Researcher: The target is a bacterial DUF3850 domain-containing protein: MKVVKKKILPEYFRVVRARKKNFEIRVDEDNVQVGDLLILEEWDGFYTGNSVRRHVKYVLRDAPSLGLKPGYCIISW

The starting antibody Fv, numbered sequentially along each chain, is: VH: EVKLVESGGGLVKPGGSLKLSCAASGFTIRNYAMSWVRQTADKRLEWVASINRGGLAKYSGSVKGRFTISRDIARNILYLQMSSLRSEDTAMYYCARFNHYYEAFDHWGQGTLVTVSS VL: DVVVTQTPLSLPVSLGDQASISCRSSEVPSSSVTSSVSEWYLQKPGQSPKLLIYKVSNRAPGVPDRFSGSGSGTDFTLKISRVEAEDLGVYYCFDRSRSTLKFGGGTKLEIK

Co-folded model of the target and the binder:
Amino acid sequence: MKVVKKKILPEYFRVVRARKKNFEIRVDEDNVQVGDLLILEEWDGFYTGNSVRRHVKYVLRDAPSLGLKPGYCIISW
Amino acid sequence: EVKLVESGGGLVKPGGSLKLSCAASGFTIRNYAMSWVRQTADKRLEWVASINRGGLAKYSGSVKGRFTISRDIARNILYLQMSSLRSEDTAMYYCARFNHYYEAFDHWGQGTLVTVSS
Amino acid sequence: DVVVTQTPLSLPVSLGDQASISCRSSEVPSSSVTSSVSEWYLQKPGQSPKLLIYKVSNRAPGVPDRFSGSGSGTDFTLKISRVEAEDLGVYYCFDRSRSTLKFGGGTKLEIK
Repeated sequence: MKVVKKKILPEYFRVVRARKKNFEIRVDEDNVQVGDLLILEEWDGFYTGNSVRRHVKYVLRDAPSLGLKPGYCIISW
Repeated sequence: EVKLVESGGGLVKPGGSLKLSCAASGFTIRNYAMSWVRQTADKRLEWVASINRGGLAKYSGSVKGRFTISRDIARNILYLQMSSLRSEDTAMYYCARFNHYYEAFDHWGQGTLVTVSS
Repeated sequence: DVVVTQTPLSLPVSLGDQASISCRSSEVPSSSVTSSVSEWYLQKPGQSPKLLIYKVSNRAPGVPDRFSGSGSGTDFTLKISRVEAEDLGVYYCFDRSRSTLKFGGGTKLEIK
């Protein structure tokens, strides 16, 4: 299990914190895996000091037939 | 065309106050994090303060408690209120726009000179 | 406090030379940022700074391909493959990590 930190804009942070948005679409640069801890840090030109932590439950990769741009993944929790 | 024009610089005595303005055109400052960056005579650059789109401000340790960043969204102007000025605050003050896609300062103004001297 | 050290402070070159400028942060990034230094700026004589490199290695619009940025962790490099007269000025790296918003001390690129 690794810890992966990613920036998130305030408008998305609010809905993730409220547990209304349970996924992120990201460039697949950190090899995020099921069971990893994802820390989403609110950021708007600088870090605000707010964050949320989520355990990764599923990662969609290599799905161009579903419209996922090559090199991207969908991380869900 | 994006433009940033700083004004309000001048000569001030230690302990004094001064308010800088940065007039923005070609974009709406509400939609960007904005910053002040200063350059001393030795050409060193120092980040001074930033204000994000939501109005949250952050300051360098060297100015915290003495400087206030603010903005007038209706007039599209960024401000820096400086108080308790010291000789080390002598610098060219730049206004800079933060581009969220580049995650960097993509436009800078020409600067306004602040001289703090007895 | 975090210190951002830029070397060399002065870099005299002949036109057409390769130039290399180093930037080091005294602390490892503590956030999701994979590097502490993210941008490079160029200030030409009599001008304001301009964005040269963003996100470690990406050229800003209009920046020629002779400029390249690289690095990770605390160590970062800007390279110019063939220096031209328009490249002269002072180069600054910038540490935008979670706890630090600091410029390097600058490197003056000048003709010897």

Modeller: All structures and outcomes here are computed predictions, not measurements.

Researcher: VH R53 forms a salt bridge and backbone hydrogen bond with target D44, and VH F98 rests against target W43 and G45. Does R53N/F98V improve the binder?

Modeller: It appears not; predicted binding worsens, and no reliable pose emerges. Losing the charge, the aromatic ring or both may be responsible.

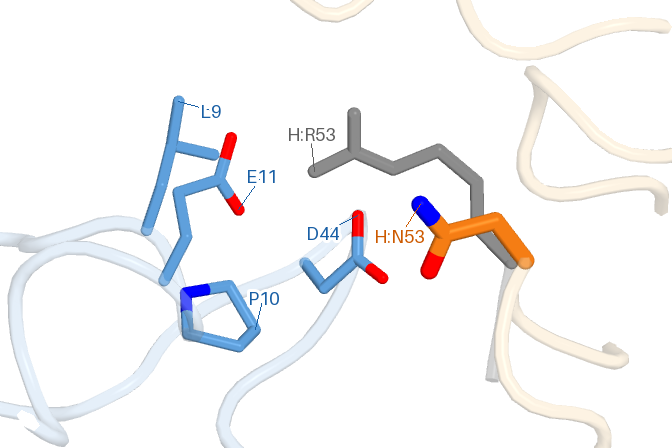
VH R53N overlaid on the earlier pose near target P10, E11 and D44, with the old side chain gray, the new orange and the target blue. In every panel, a dashed line is a polar contact in that particular model; some don't hold up in repeat predictions, and the text doesn't count them.

Researcher: VL S32 hydrogen-bonds to target K5's backbone, while VL R98 pairs with target E41 and touches Y47. How does S32L/R98G compare with the running best?

Modeller: It falls short in predicted affinity, with an uncertain placement. Neither replacement side chain can make those polar contacts, which may matter.

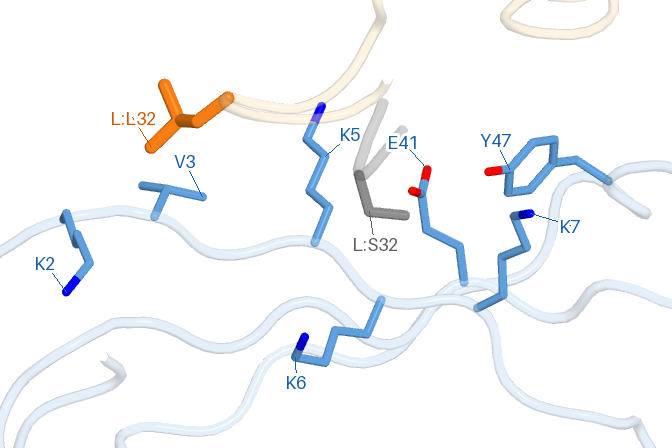
VL S32L overlaid on the earlier pose near target K5, K7 and E41.

Researcher: VH L56 touches target F46 and T48, VH K58 touches F46, and VL V37 has no steady contact. Should VH L56A/K58A with VL V37S be avoided?

Modeller: As a set, yes: modelled binding drops and the pose is unresolved. Trimming two neighbours of target F46 together may leave it too exposed.

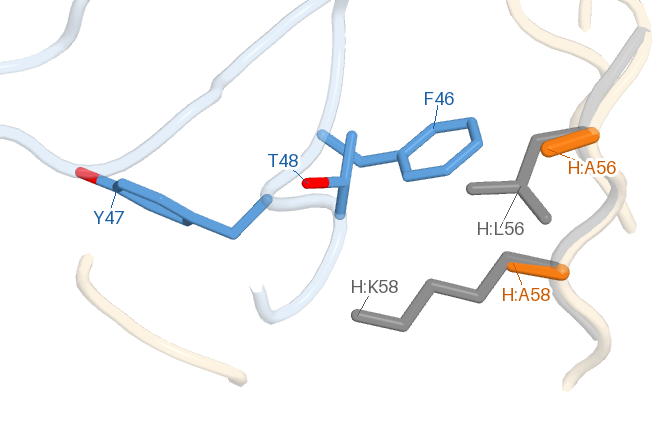
VH L56A/K58A overlaid on the earlier pose beside target F46, Y47 and T48.

Researcher: VL S31 grazes target K5 and E41. Does VL S31A/R98P with VH L56I, revisiting the Y47 and F46 contacts, leave binding intact?

Modeller: No, it impairs predicted binding, leaving no dependable pose. Proline removes a charge and constrains CDR-L3, but its effect is not isolated.

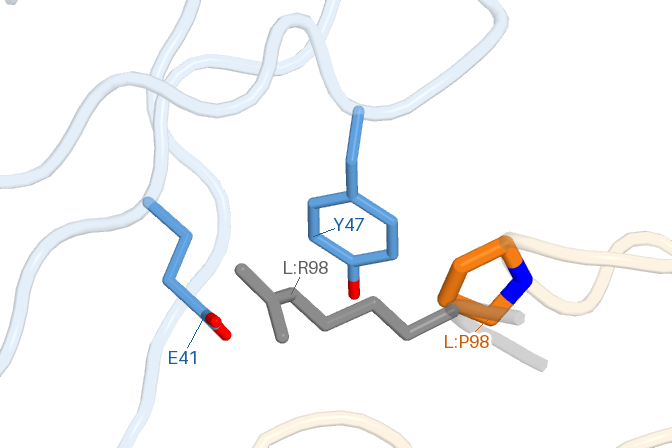
VL R98P with target E41 and Y47.

Researcher: VH N52 lies against target D44 and F46; VL V33 has no steady partner. Where does VH N52A with VL V33K land?

Modeller: Far above the running best in the predictions, so both substitutions carry forward. VH A52 keeps both contacts, and VL K33 touches target E29 and hydrogen-bonds to its backbone. VH F98 gains target D44, while VH L56 loses F46. Alanine may allow a closer fit, and lysine suits an acidic neighbour; either could drive the gain.

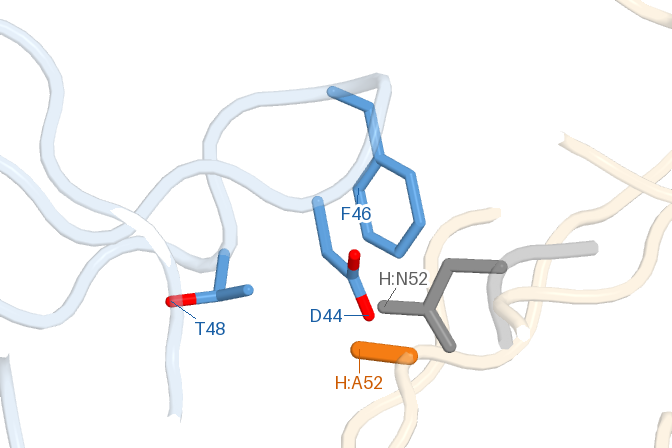
VH N52A with target D44, F46 and T48.

Researcher: VH G54 has no steady contact, and VH H100 touches target L9. Does G54I/H100L improve the binder?

Modeller: Apparently not; computed binding weakens. VH L100 keeps target L9 and VH I54 reaches P10, but VH F98 loses D44. Replacing a flexible glycine may strain CDR-H2.

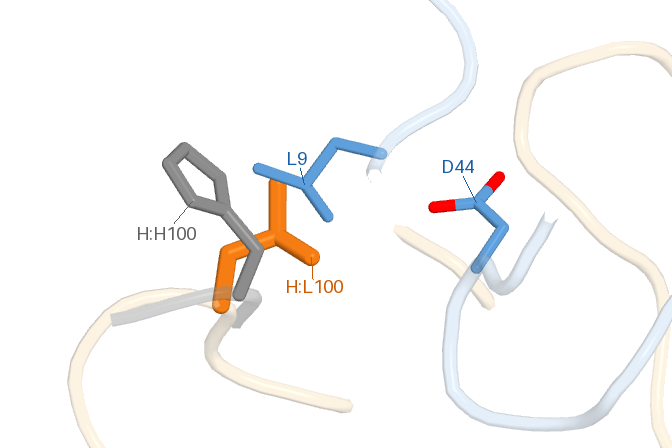
VH H100L with target L9 and D44.

Researcher: VH R53 now touches target P10 and forms salt bridges with E11 and D44. How does R53Y/H100Y, also changing the L9 contact, compare?

Modeller: It falls far short in predicted affinity. VH Y53 keeps target P10 and the backbone bond to D44, but neither salt bridge. VH Y100 touches target L9 and P10 and hydrogen-bonds to D44. These additions seem a poor trade for the positive charge.

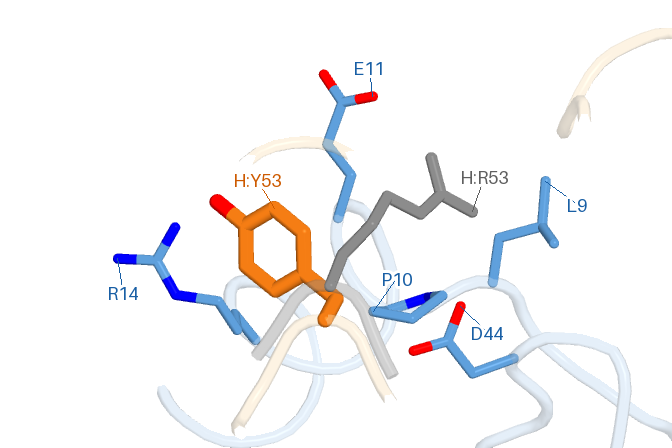
VH R53Y with target P10, E11 and D44.

Researcher: VH A52 meets target D44 and F46. VL R98 still contacts target E41 and Y47, close to the like-charged K5. Should VH A52F with VL R98Y be avoided?

Modeller: Yes, predicted binding drops sharply, with no trustworthy pose. A ring probably crowds the space alanine occupies, though the arginine is lost too.

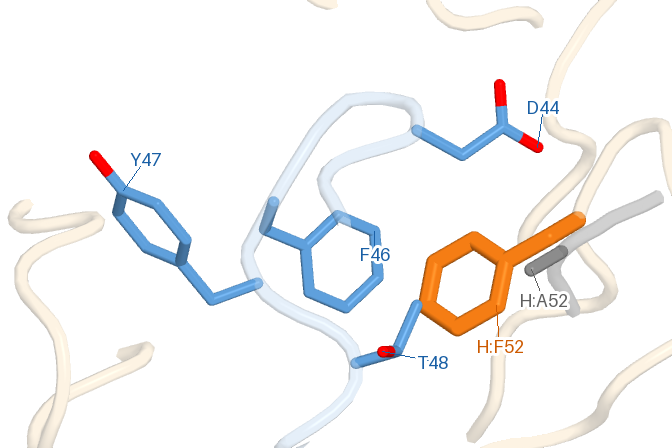
VH A52F with target D44, F46 and T48.

Researcher: VH S50 touches target F46; VH E103 pairs with target K7 and touches W43. Does S50G/E103P leave binding intact?

Modeller: Yes, predicted binding is essentially untouched, and the running best stays. The new residues only brush target F46 and W43. The K7 salt bridge disappears, suggesting it is dispensable.

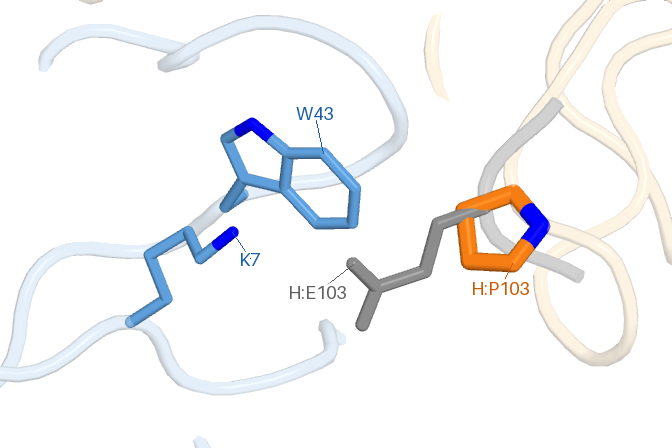
VH E103P with target K7 and W43.

Researcher: VH F98 covers target W43, D44 and G45, and VH H100 meets L9. Where does F98L/H100L land?

Modeller: Below the running best, as modelled. VH L98 loses target D44, and VH L100 shifts to W43. VH A33 also loses D44, and VL R96 loses its hydrogen bond to target G45's backbone. The phenyl ring may help seat this target loop.

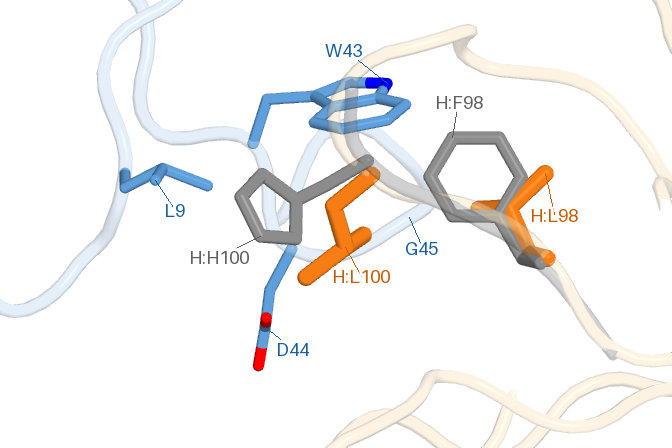
VH F98L/H100L with target L9, W43, D44 and G45, the old binder overlaid on the new pose.

Researcher: VH R53 bridges target E11 and D44, and VL L101 skims G45 and F46. Does VH R53K with VL L101A improve things?

Modeller: It appears not; predicted binding is much worse, without a credible pose. Lysine keeps the charge, so arginine's broader hydrogen-bonding group may matter, or the leucine may contribute more than its light contacts suggest.

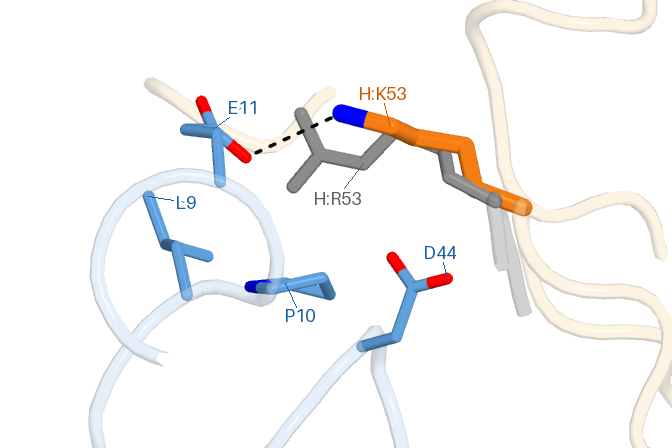
VH R53K with target P10, E11 and D44.

Researcher: VH K58 leans on target F46, and VL T34 has no steady contact. How does VH K58G with VL T34E compare?

Modeller: It outperforms the running best in predicted affinity, and both substitutions are kept. VH G58 only grazes target F46, and VL E34 finds no steady partner. VL R96 gains target W43, while VL R98 loses E41 and Y47. These contacts don't clearly explain the improvement.

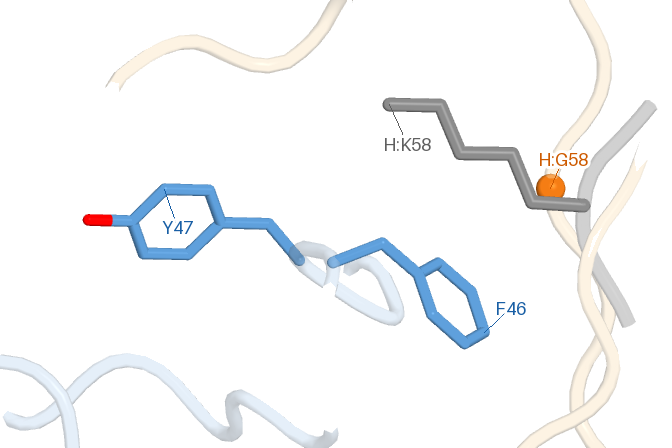
VH K58G with target F46 and Y47.

Researcher: VH S50 touches target F46, VL S31 brushes D30, and VL R96 contacts W43 and bonds to G45's backbone. Should VH S50N with VL S31Y/R96G be avoided?

Modeller: Yes, computed binding falls steeply and the placement is unclear. Glycine removes the arginine's hold on the target loop, though the two larger side chains could also interfere.

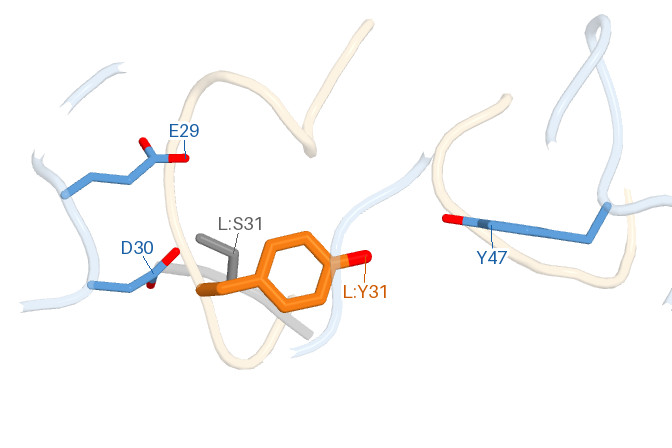
VL S31Y overlaid on the earlier pose near target E29, D30 and Y47.

Researcher: VH A33 touches target D44, VH A52 touches D44 and F46, and VH L56 touches T48. Does A33S/A52N/L56A leave binding intact?

Modeller: No, it severely impairs predicted binding. All three keep their partners, and VH S33 adds a hydrogen bond to target D44's backbone. However, VH R53 packs less against D44, VH H100 loses target L9, and VH E103 loses K7. Larger, polar residues around D44 may disturb the fit.

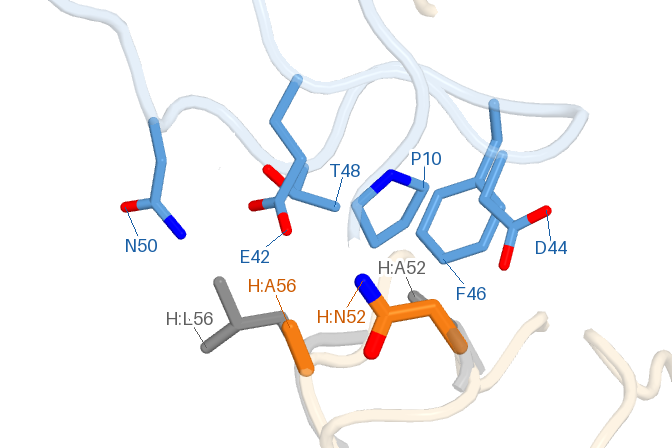
VH A52N/L56A with target D44, F46 and T48.

Researcher: VH S50, A52 and F98 together contact target W43 through F46. Where does S50F/A52G/F98Y land?

Modeller: Far below the running best computationally, with no settled pose. Extra bulk at VH 50 or 98 may crowd the target loop, and glycine may loosen CDR-H2.

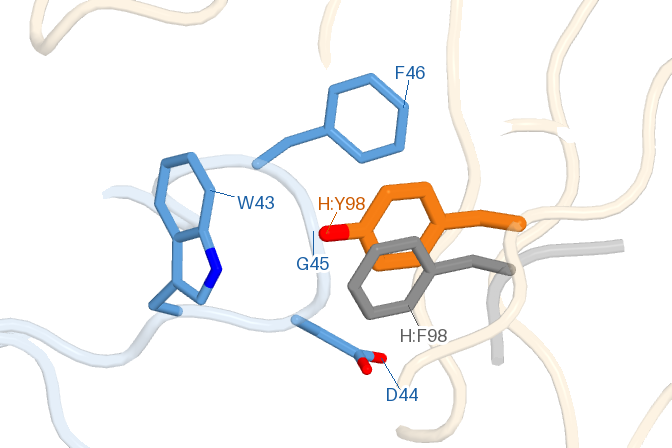
VH F98Y with target W43, D44, G45 and F46.

Researcher: Neither VH G54 nor VL A60 steadily contacts the target. Does VH G54I with VL A60F improve the binder?

Modeller: It appears not; predicted binding worsens. VH I54 just reaches target E42 and N50, and VL F60 has no steady contact. This second setback with G54I hints that the loop prefers glycine, though neither variant isolates it.

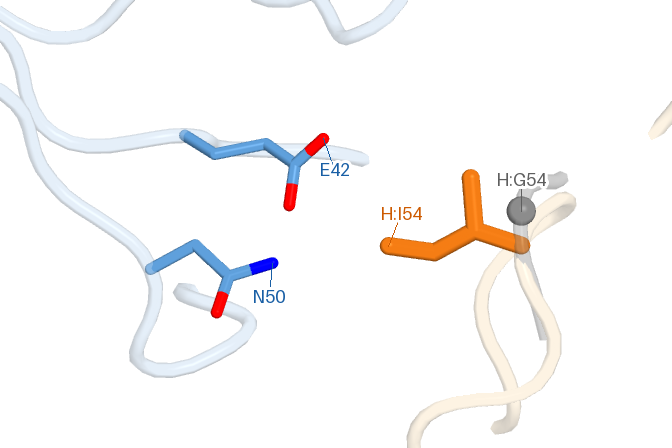
VH G54I with target E42 and N50.

Researcher: VH L56 meets target T48, VH H100 meets L9, and VL S35 has no steady partner. How does VH L56A/H100L with VL S35N compare?

Modeller: It outperforms the running best in predicted affinity and is kept. VH A56 and L100 retain those partners, and VL N35 gains none. VH R53 loses target P10 and E11, and VH E103 loses K7. Leucine suits the nonpolar L9, but the contacts leave the gain unexplained. Both VH substitutions also appear in poorer variants, so context seems important.

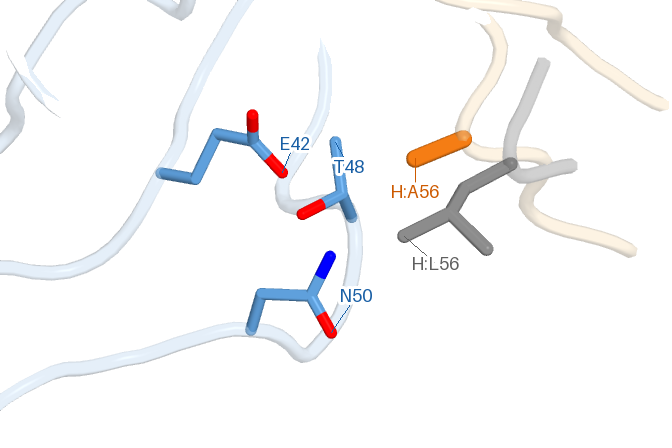
VH L56A with target E42, T48 and N50.

Researcher: Which design is best overall?

Modeller: That one, predicted to bind far better than the start, with a confidently modelled interface. It carries VH N52A/L56A/K58G/H100L and VL V33K/T34E/S35N: VH: EVKLVESGGGLVKPGGSLKLSCAASGFTIRNYAMSWVRQTADKRLEWVASIARGGAAGYSGSVKGRFTISRDIARNILYLQMSSLRSEDTAMYYCARFNLYYEAFDHWGQGTLVTVSS VL: DVVVTQTPLSLPVSLGDQASISCRSSEVPSSSKENSVSEWYLQKPGQSPKLLIYKVSNRAPGVPDRFSGSGSGTDFTLKISRVEAEDLGVYYCFDRSRSTLKFGGGTKLEIK

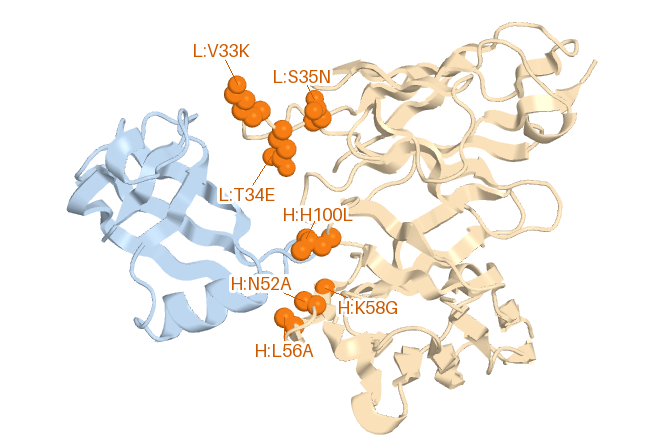
The final complex, with the target pale blue, the binder pale orange and the changed side chains as orange spheres.

Researcher: What does this target want from a binder?

Modeller: The predictions favor a close fit around its W43–F46 loop. That means arginine at VH 53 for target D44, phenylalanine at VH 98 over W43 through G45, and arginine at VL 96 for G45's backbone. Small residues at VH 33, 50 and 52 sit against target D44 and F46, with VL L101 also on F46. At the edges, VL K33 meets target E29, VH L100 meets L9, and alanine suffices at VH 56 against T48. Salt bridges to target K7, E11 and E41 appear optional.

The predictions discourage replacing VH R53, F98 or VL R96, enlarging VH 50 or 52, and putting isoleucine at VH 54. Because every variant combines substitutions, these single-position preferences remain inferences.